Designing a minibinder against ribosomal protein uL10

A phenylalanine flanked by leucines and an isoleucine juts from the last helix of our target, the large ribosomal subunit protein uL10 of Clostridium acetobutylicum. The site around it is a long, oily surface with lysines and glutamates at its edges. All structures and binding effects described here come from computation, and none has been measured in an experiment.

The target: MVNKNRQLKEQKVAEIKEKMGKTEAMIMVKYQGLNVEEDTELRKALREAGVEYRVYKNSLAVRAINELGYEGIAQYLEGPIAIAMSYDDPTAPARIINDFAKTHKALELVAGYVQGEVFDVNKVKELASVPAKEVLIAKLLGSFKAPLSNFAYLLSAIKDKKEAEEQA

The starting binder: SDDEEMERQLRKYLIIIQMNQKFLKKKRKKGKVSKSFFKKTMKELKKMEKEVKEGLRFLERRKNQ

Predicted structure:
Amino acid sequence: MVNKNRQLKEQKVAEIKEKMGKTEAMIMVKYQGLNVEEDTELRKALREAGVEYRVYKNSLAVRAINELGYEGIAQYLEGPIAIAMSYDDPTAPARIINDFAKTHKALELVAGYVQGEVFDVNKVKELASVPAKEVLIAKLLGSFKAPLSNFAYLLSAIKDKKEAEEQA
Amino acid sequence: SDDEEMERQLRKYLIIIQMNQKFLKKKRKKGKVSKSFFKKTMKELKKMEKEVKEGLRFLERRKNQ
């Protein structure tokens, strides 16, 4: 018969694995140094956006990650780490955390796992810059033409720069 | 600078394009979009991705001169 403590740990790993397997994005942060009021404010902002925010024992989270076959992300689970998980909008946790960190230096972005890809801090910050309306419109409509009107202007400007250089 | 802003915008659009490719693949797997619509839309997304990557390479080349 399996040891009772091992059985409880395996149940916790299975729970973490089920949640992680459903996410569109997981954003990992260092939260040490936030006071109770700041932590409550952050949790409220994440909850209102439908983002689950959890602190797991790193050994259990690493086991869940490994069992899911998520490569390259477990190395970031060192020290006191919290994980913000979104199941629909992959940009929401990045945006909320990045905005909060601008005024609360104790909160630090570490990494992300977004739609099957490892994001370093810089890429998480780039993800945070994506407006919610552009993601939501694209997801609901199955098309991105409306959110990308400025894209056409950007490509045209680059083409103009290329042509100017070729004629110089 | 102007090049830095262009690069920032291209990186934003690359994320949006790649996210939409993944959303479209999920919808196709669940049978929520037709095979014809998937094929046409994915082709458009791949073309846009190529254009973004070419733009980023161009701006990187200018930075390293």
């Amino acid at each position: 018969m399996v040891n009772k403590n091992r059985q409880l740990k395996e149940q916790k790993v299975a729970e973490i694995k089920e949640k992680m397997g459903k996410t569109e994005a997981m954003i990992m942060v260092k939260y040490q140094g936030l006071n109770v009021e700041e932590d409550t404010e952050l949790r409220k902002a994440l909850r209102e956006a439908g983002v689950e925010y959890r602190v797991y024992k790193n050994s259990l989270a690493v086991r869940a990650i490994n069992e899911l076959g998520y490569e390259g992300i477990a190395q970031y689970l060192e020290g006191p780490i919290a994980i913000a998980m979104s199941y629909d909008d992959p940009t929401a946790p990045a945006r909320i955390i990045n905005d909060f960190a601008k005024t609360h230096k104790a909160l630090e972005l570490v990494a992300g796992y977004v739609q099957g890809e490892v994001f370093d801090v810089n890429k998480v910050k780039e993800l945070a810059s994506v407006p919610a309306k552009e993601v939501l419109i694209a997801k609901l409509l199955g098309s991105f033409k409306a959110p990308l009107s400025n894209f056409a202007y950007l490509l045209s400007a680059i083409k103009d720069k290329k042509e100017a250089e070729e004629q110089a | 600078s102007d090049d830095e802003e262009m690069e920032r915008q291209l990186r934003k659009y690359l994320i949006i394009i790649q996210m939409n490719q993944k959303f479209l693949k999920k919808k196709r797997k669940k049978g929520k979009v037709s095979k014809s619509f998937f094929k046409k839309t994915m082709k458009e997304l791949k073309k846009m991705e190529k254009e973004v990557k070419e733009g980023l390479r161009f701006l990187e080349r200018r930075k390293n001169q």

The binder has 65 residues and two helices. Higher residue numbers always belong to the target, and lower ones to the binder unless stated otherwise. Initially, the binder's Y13, I17, M48 and V52 surround that phenylalanine, F151. Helix 1 also reaches E126 and P90, while helix 2 runs from F144 to E165. Each mutant is built on the running best and compared with it.

What happens with K12I, I16A, F37K and R57E?

Prediction: The modelled interaction gets stronger, and all four replacements are kept. In helix 1, I12 settles against the target's S129 and V130, which lysine only grazed. A16 largely lets go of V130, but I15 picks it up. Positions 37 and 57 have no steady target contact before or after, so the new packing is a plausible, though unisolated, cause.

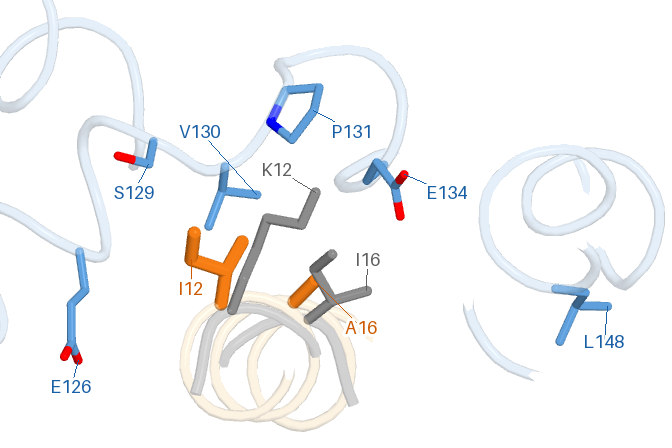
K12I and I16A near the target's S129, V130 and E134, with old side chains gray, new ones orange and target residues blue. Here and below, any dashes link polar atoms that lie close in one sampled model; the text follows the consensus of the predictions, so the two can differ.

How do K22Q and Q65H fare?

Prediction: A loss in predicted binding, so neither stays. K22 formed a salt bridge with the target's E117 and a hydrogen bond to the Q115 backbone. Neutral glutamine keeps only the packing against Q115. That may matter more than the change at the binder's tail, which gives up a faint contact with E165.

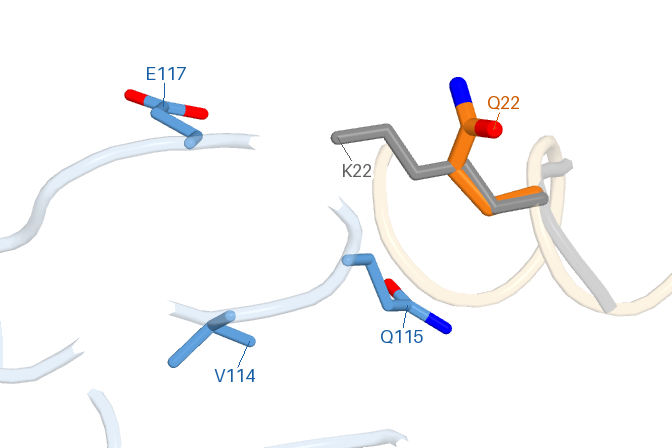
K22Q beside the target's V114, Q115 and E117.

What about R11Y, A16I and Q65T?

Prediction: The modelled interaction gets much weaker, and the mutant is dropped. It cannot be placed reliably on the target, so its contacts are unknown. Tyrosine lacks the charge that paired R11 with E126, which is one possible reason.

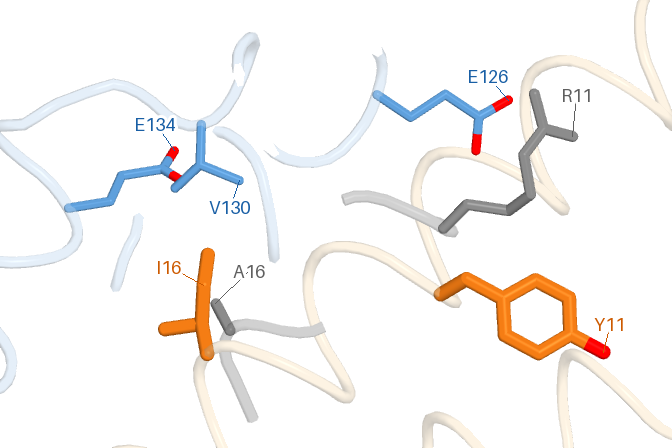
A16I and R11Y with the target's E126, V130 and E134.

Do L10Y and K22L help or hurt?

Prediction: They bring a large predicted loss and are discarded. No dependable binding arrangement emerges. L10 lay against the target's L154 and I158, where tyrosine may be too bulky, and leucine cannot reproduce the K22 salt bridge. The two effects cannot be separated.

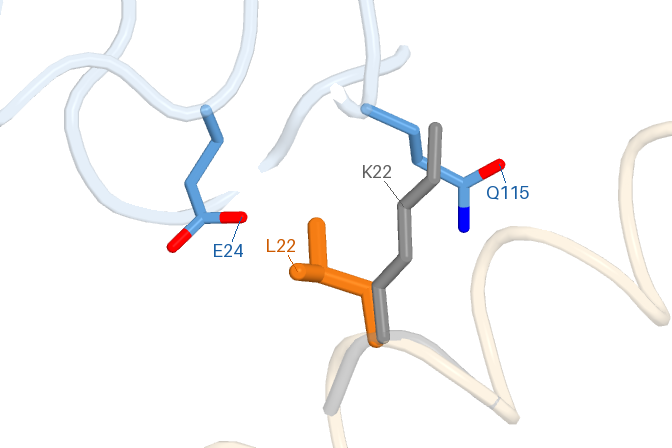
K22L near the target's E24 and Q115, with the old binder overlaid on the new pose.

Where do Y13V and K22M lead?

Prediction: To a predicted gain and a new running best. Y13 packed against F151 and L154 and hydrogen-bonded to the F151 backbone, whereas valine only brushes this patch. M22 leaves Q115 and E117 for the target's E24 and D88. These local contacts hardly explain a gain, but the binder also shifts, pairing R11 with E117 and bringing R8 against E126, so the overall fit may be responsible.

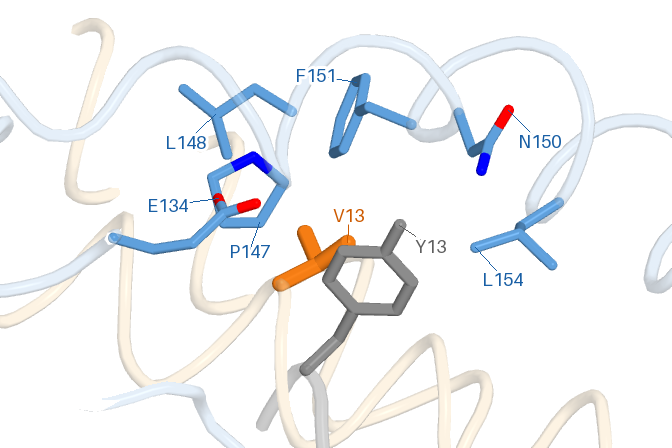
Y13V among the target's P147, L148, F151 and L154.

What follows from I15M, A16F and M22H?

Prediction: Modelled binding weakens, and the running best stands. M15 extends its contacts beyond L127, and H22 hydrogen-bonds to the target's E24. However, the binder moves, and position 16 leaves F144, P147 and L148 for a patch around V130 and L136. The ring may not fit where alanine sat.

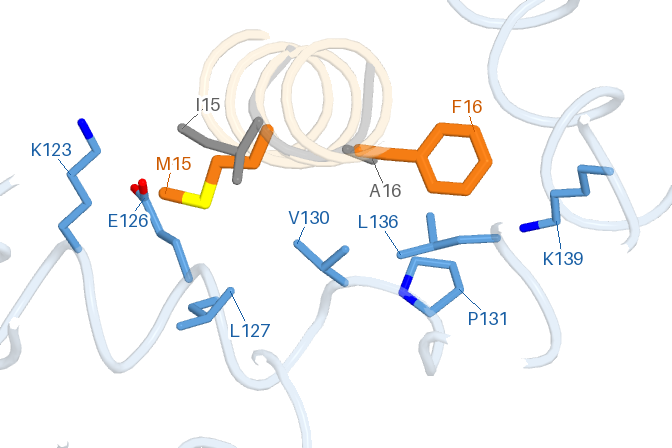
A16F and I15M with the target's E126, L127, V130 and L136, the old binder overlaid on the new pose.

How does the binder take M6I, R8K, F23L and V52A?

Prediction: The predicted loss is large, and the set is rejected. The old side chains all touched the target, including F23 around K139 and V52 at F151. Trimming several supports at once may remove too much packing, but there is no trustworthy structure to check.

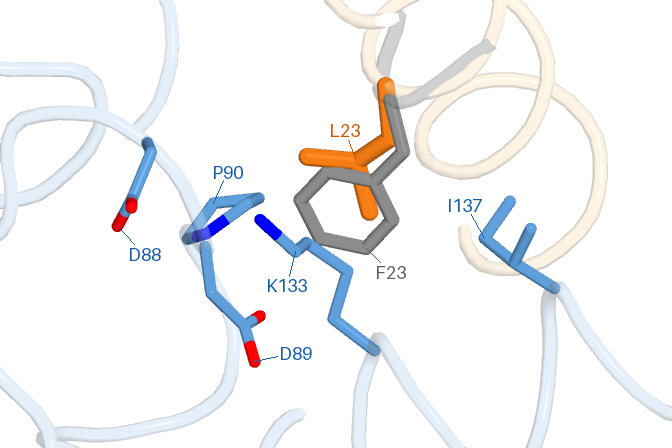
F23L near the target's P90, K133 and I137, with the old binder overlaid on the new pose.

What does M48E do alone?

Prediction: It makes the modelled interaction much weaker, so methionine stays. Both side chains reach from helix 2 to the target's F151, but contact alone is not enough. Methionine offers the ring a flexible, nonpolar surface, while glutamate probably pays heavily for taking its charge away from water. The R11 salt bridge to E117 also disappears.

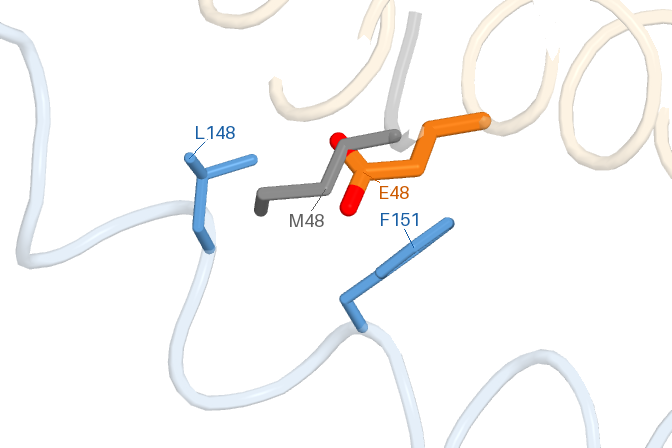
M48E beside the target's L148 and F151.

And if M48E comes with R11Y and Q18D?

Prediction: Again a large predicted loss, with nothing carried forward. The binder finds no convincing position. Besides putting a charge at the position that faced F151, this mutant removes the arginine that paired with E117 and E126 and alters a residue that touched Q115. M48E could account for the result, though the others may contribute.

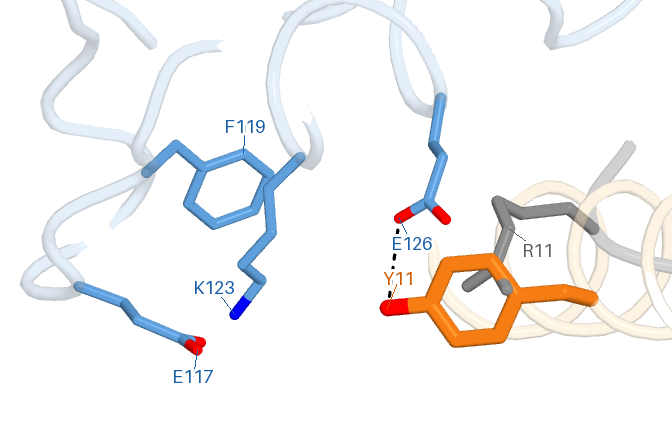
R11Y with the target's E117, F119, K123 and E126.

What comes of N20L, M22Q and F58D?

Prediction: Computed binding gets weaker, and the running best is unchanged. As the binder shifts, position 20 trades S143 and F144 for L136 and L140, and Q22 moves to Q115. F58 lay across I158, K161, K162 and E165, whereas aspartate makes just a salt bridge to K162, perhaps a poor exchange for a broad ring.

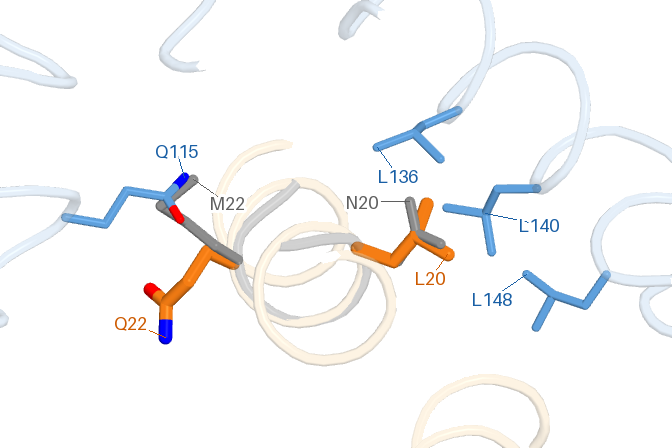
N20L and M22Q with the target's Q115, L136 and L140, the old binder overlaid on the new pose.

What is the effect of M6I, V13N and F58Y?

Prediction: The modelled interaction gets much stronger, and this becomes the running best. Y58 keeps the ring's packing and adds hydrogen bonds to E165 and the backbone of K161 and K162, the kind of bonding a hydroxyl allows. N13 rests against L148 and hydrogen-bonds to N150, while position 6 moves from A157, I158 and K161 to L154. The new polar contacts probably help, but the binder also shifts, and no single replacement can take the credit.

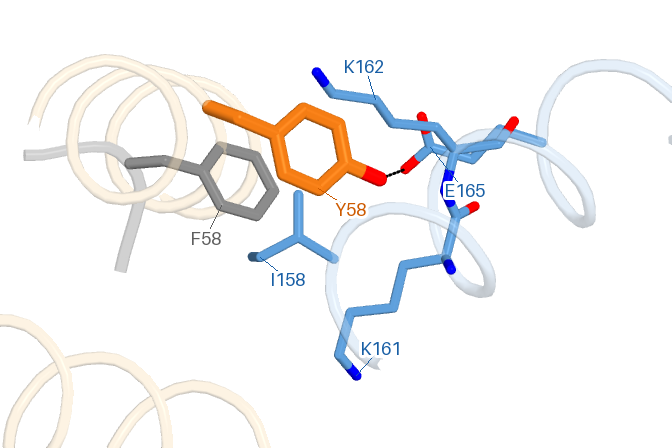
F58Y with the target's I158, K161, K162 and E165.

How do M19I and M22K compare?

Prediction: They give a predicted loss, so both methionines remain. K22 recovers its bonds to Q115 and E117, and I19 keeps P90 but swaps T91 for Q115 and V135. Elsewhere, R11 loses its salt bridge to E126 and N13 leaves L148, which may outweigh the restored bonds.

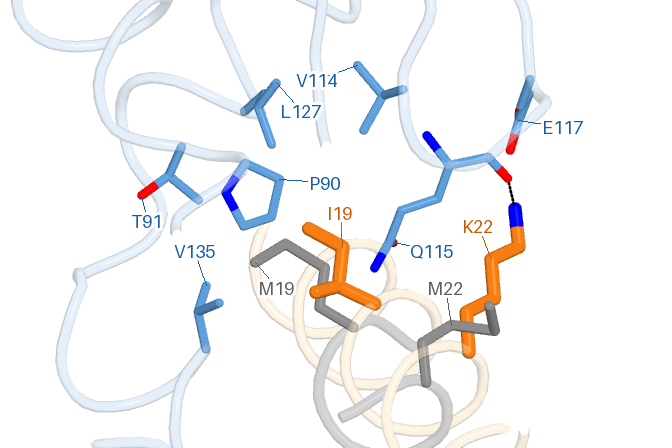
M19I and M22K near the target's P90, T91, Q115 and E117.

What do A16N, F23M and L24E change?

Prediction: Modelled binding falls sharply, and none is kept. A16 touched P147 and L148, F23 touched P90, K133 and I137, and L24 touched L140. Polar groups at 16 and 24 probably suit these oily partners poorly, although the mutant's placement is too uncertain to tell.

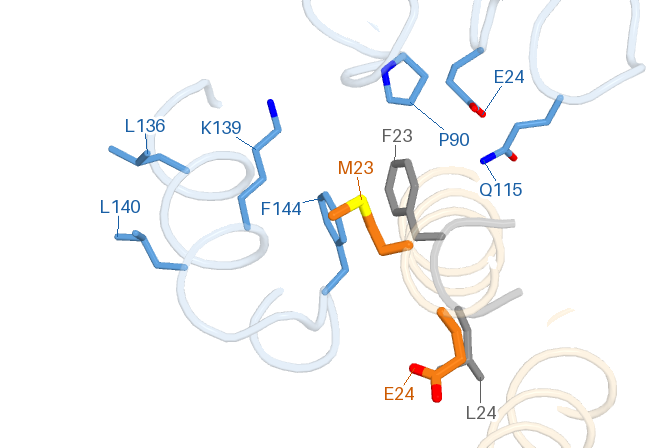
F23M and L24E with the target's P90, L136, L140 and F144.

What happens with G55F by itself?

Prediction: The modelled interaction gets weaker, and glycine stays. G55, in helix 2, scarcely reached I158, while phenylalanine presses against both L155 and I158. Nearby, Y58 loses its packing and hydrogen bond with K161, suggesting that the added ring disturbs its neighbor.

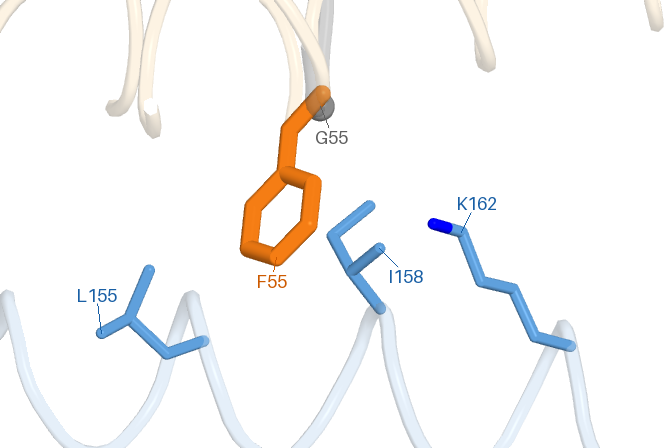
G55F beside the target's L155, I158 and K162.

Where do N20T, V52A and Y58W leave things?

Prediction: Computed binding is about level, so the running best is retained. T20 still meets L140, and A52 still meets F151. Tryptophan covers the same target residues as Y58 without its hydrogen bonds, so those bonds appear dispensable in this combination.

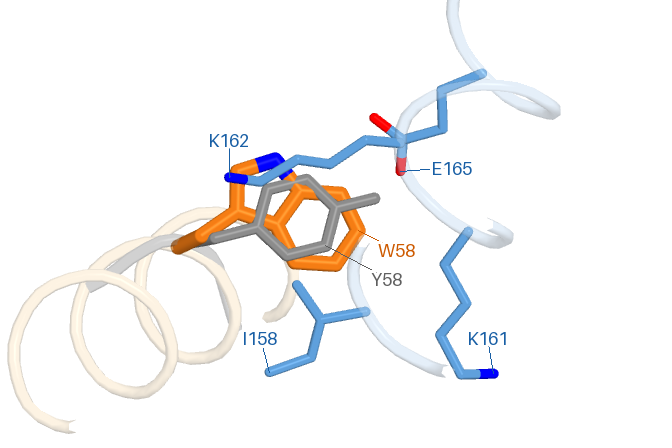
Y58W with the target's I158, K161, K162 and E165.

How does N20M fare alone?

Prediction: It brings a predicted gain and is carried forward. Asparagine at this helix 1 position packed only against L140. Methionine reaches L136, K139, L140, F144 and P147, and its long, flexible side chain probably fills this mostly nonpolar patch better. K37 also gains hydrogen bonds to the backbone of L140 and G142, although L24 and T41 lose touch with L140.

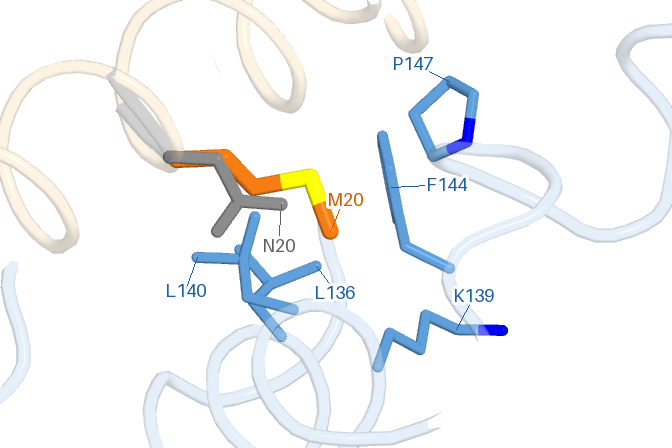
N20M among the target's L136, K139, L140, F144 and P147.

What about D2Q, R11H and Y58R?

Prediction: The modelled interaction gets slightly weaker, and the mutant is set aside. Q2 gives up the salt bridge to K161, and H11 touches E126 without pairing charges. R58 forms a salt bridge with E165, which may partly compensate, but it loses much of the ring's packing and sits near the positive K162.

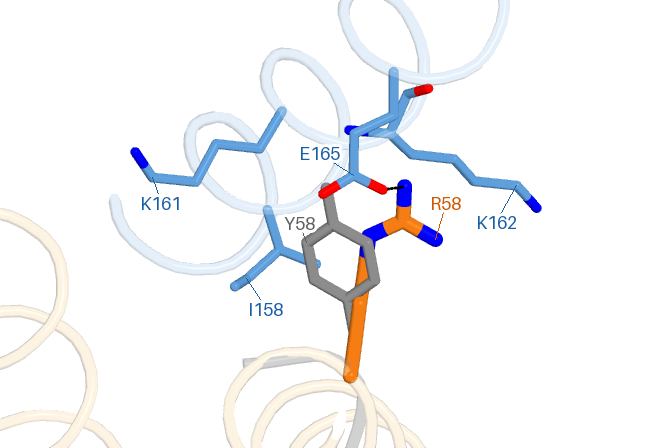
Y58R with the target's I158, K161, K162 and E165.

The overall best design carries M6I, K12I, Y13N, I16A, N20M, K22M, F37K, R57E and F58Y. Its predicted binding is much stronger than that of the start, and its interface is modelled with confidence.

Its sequence: SDDEEIERQLRINLIAIQMMQMFLKKKRKKGKVSKSKFKKTMKELKKMEKEVKEGLEYLERRKNQ

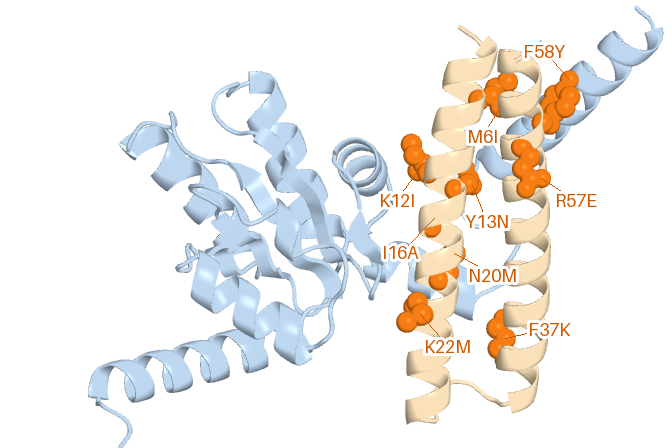
The final complex, with the target pale blue, the binder pale orange and side chains that differ from the start as orange spheres.

What does this target want from a binder? The predictions favor flexible, nonpolar side chains in the middle of the site. The clearest evidence, from single replacements, is for methionine at 48 against F151 and methionine at 20 among L136, L140 and F144. The best design extends this packing with L10, I12, I15, A16, M19 and F23, though these were only varied alongside other replacements.

Toward the edges, the predictions favor an aromatic ring at 58 lying across I158, K161, K162 and E165, with tyrosine in the best design and tryptophan apparently tolerated. That design also offers matching polar partners: N13 for N150, R11 for E126, and D2 and D3 for K161. The predictions argue against a negative charge at 48 and a bulky ring at 55, and more tentatively against enlarging 16 or trimming several packing residues together. Judge any new contact by what it displaces elsewhere along the two helices.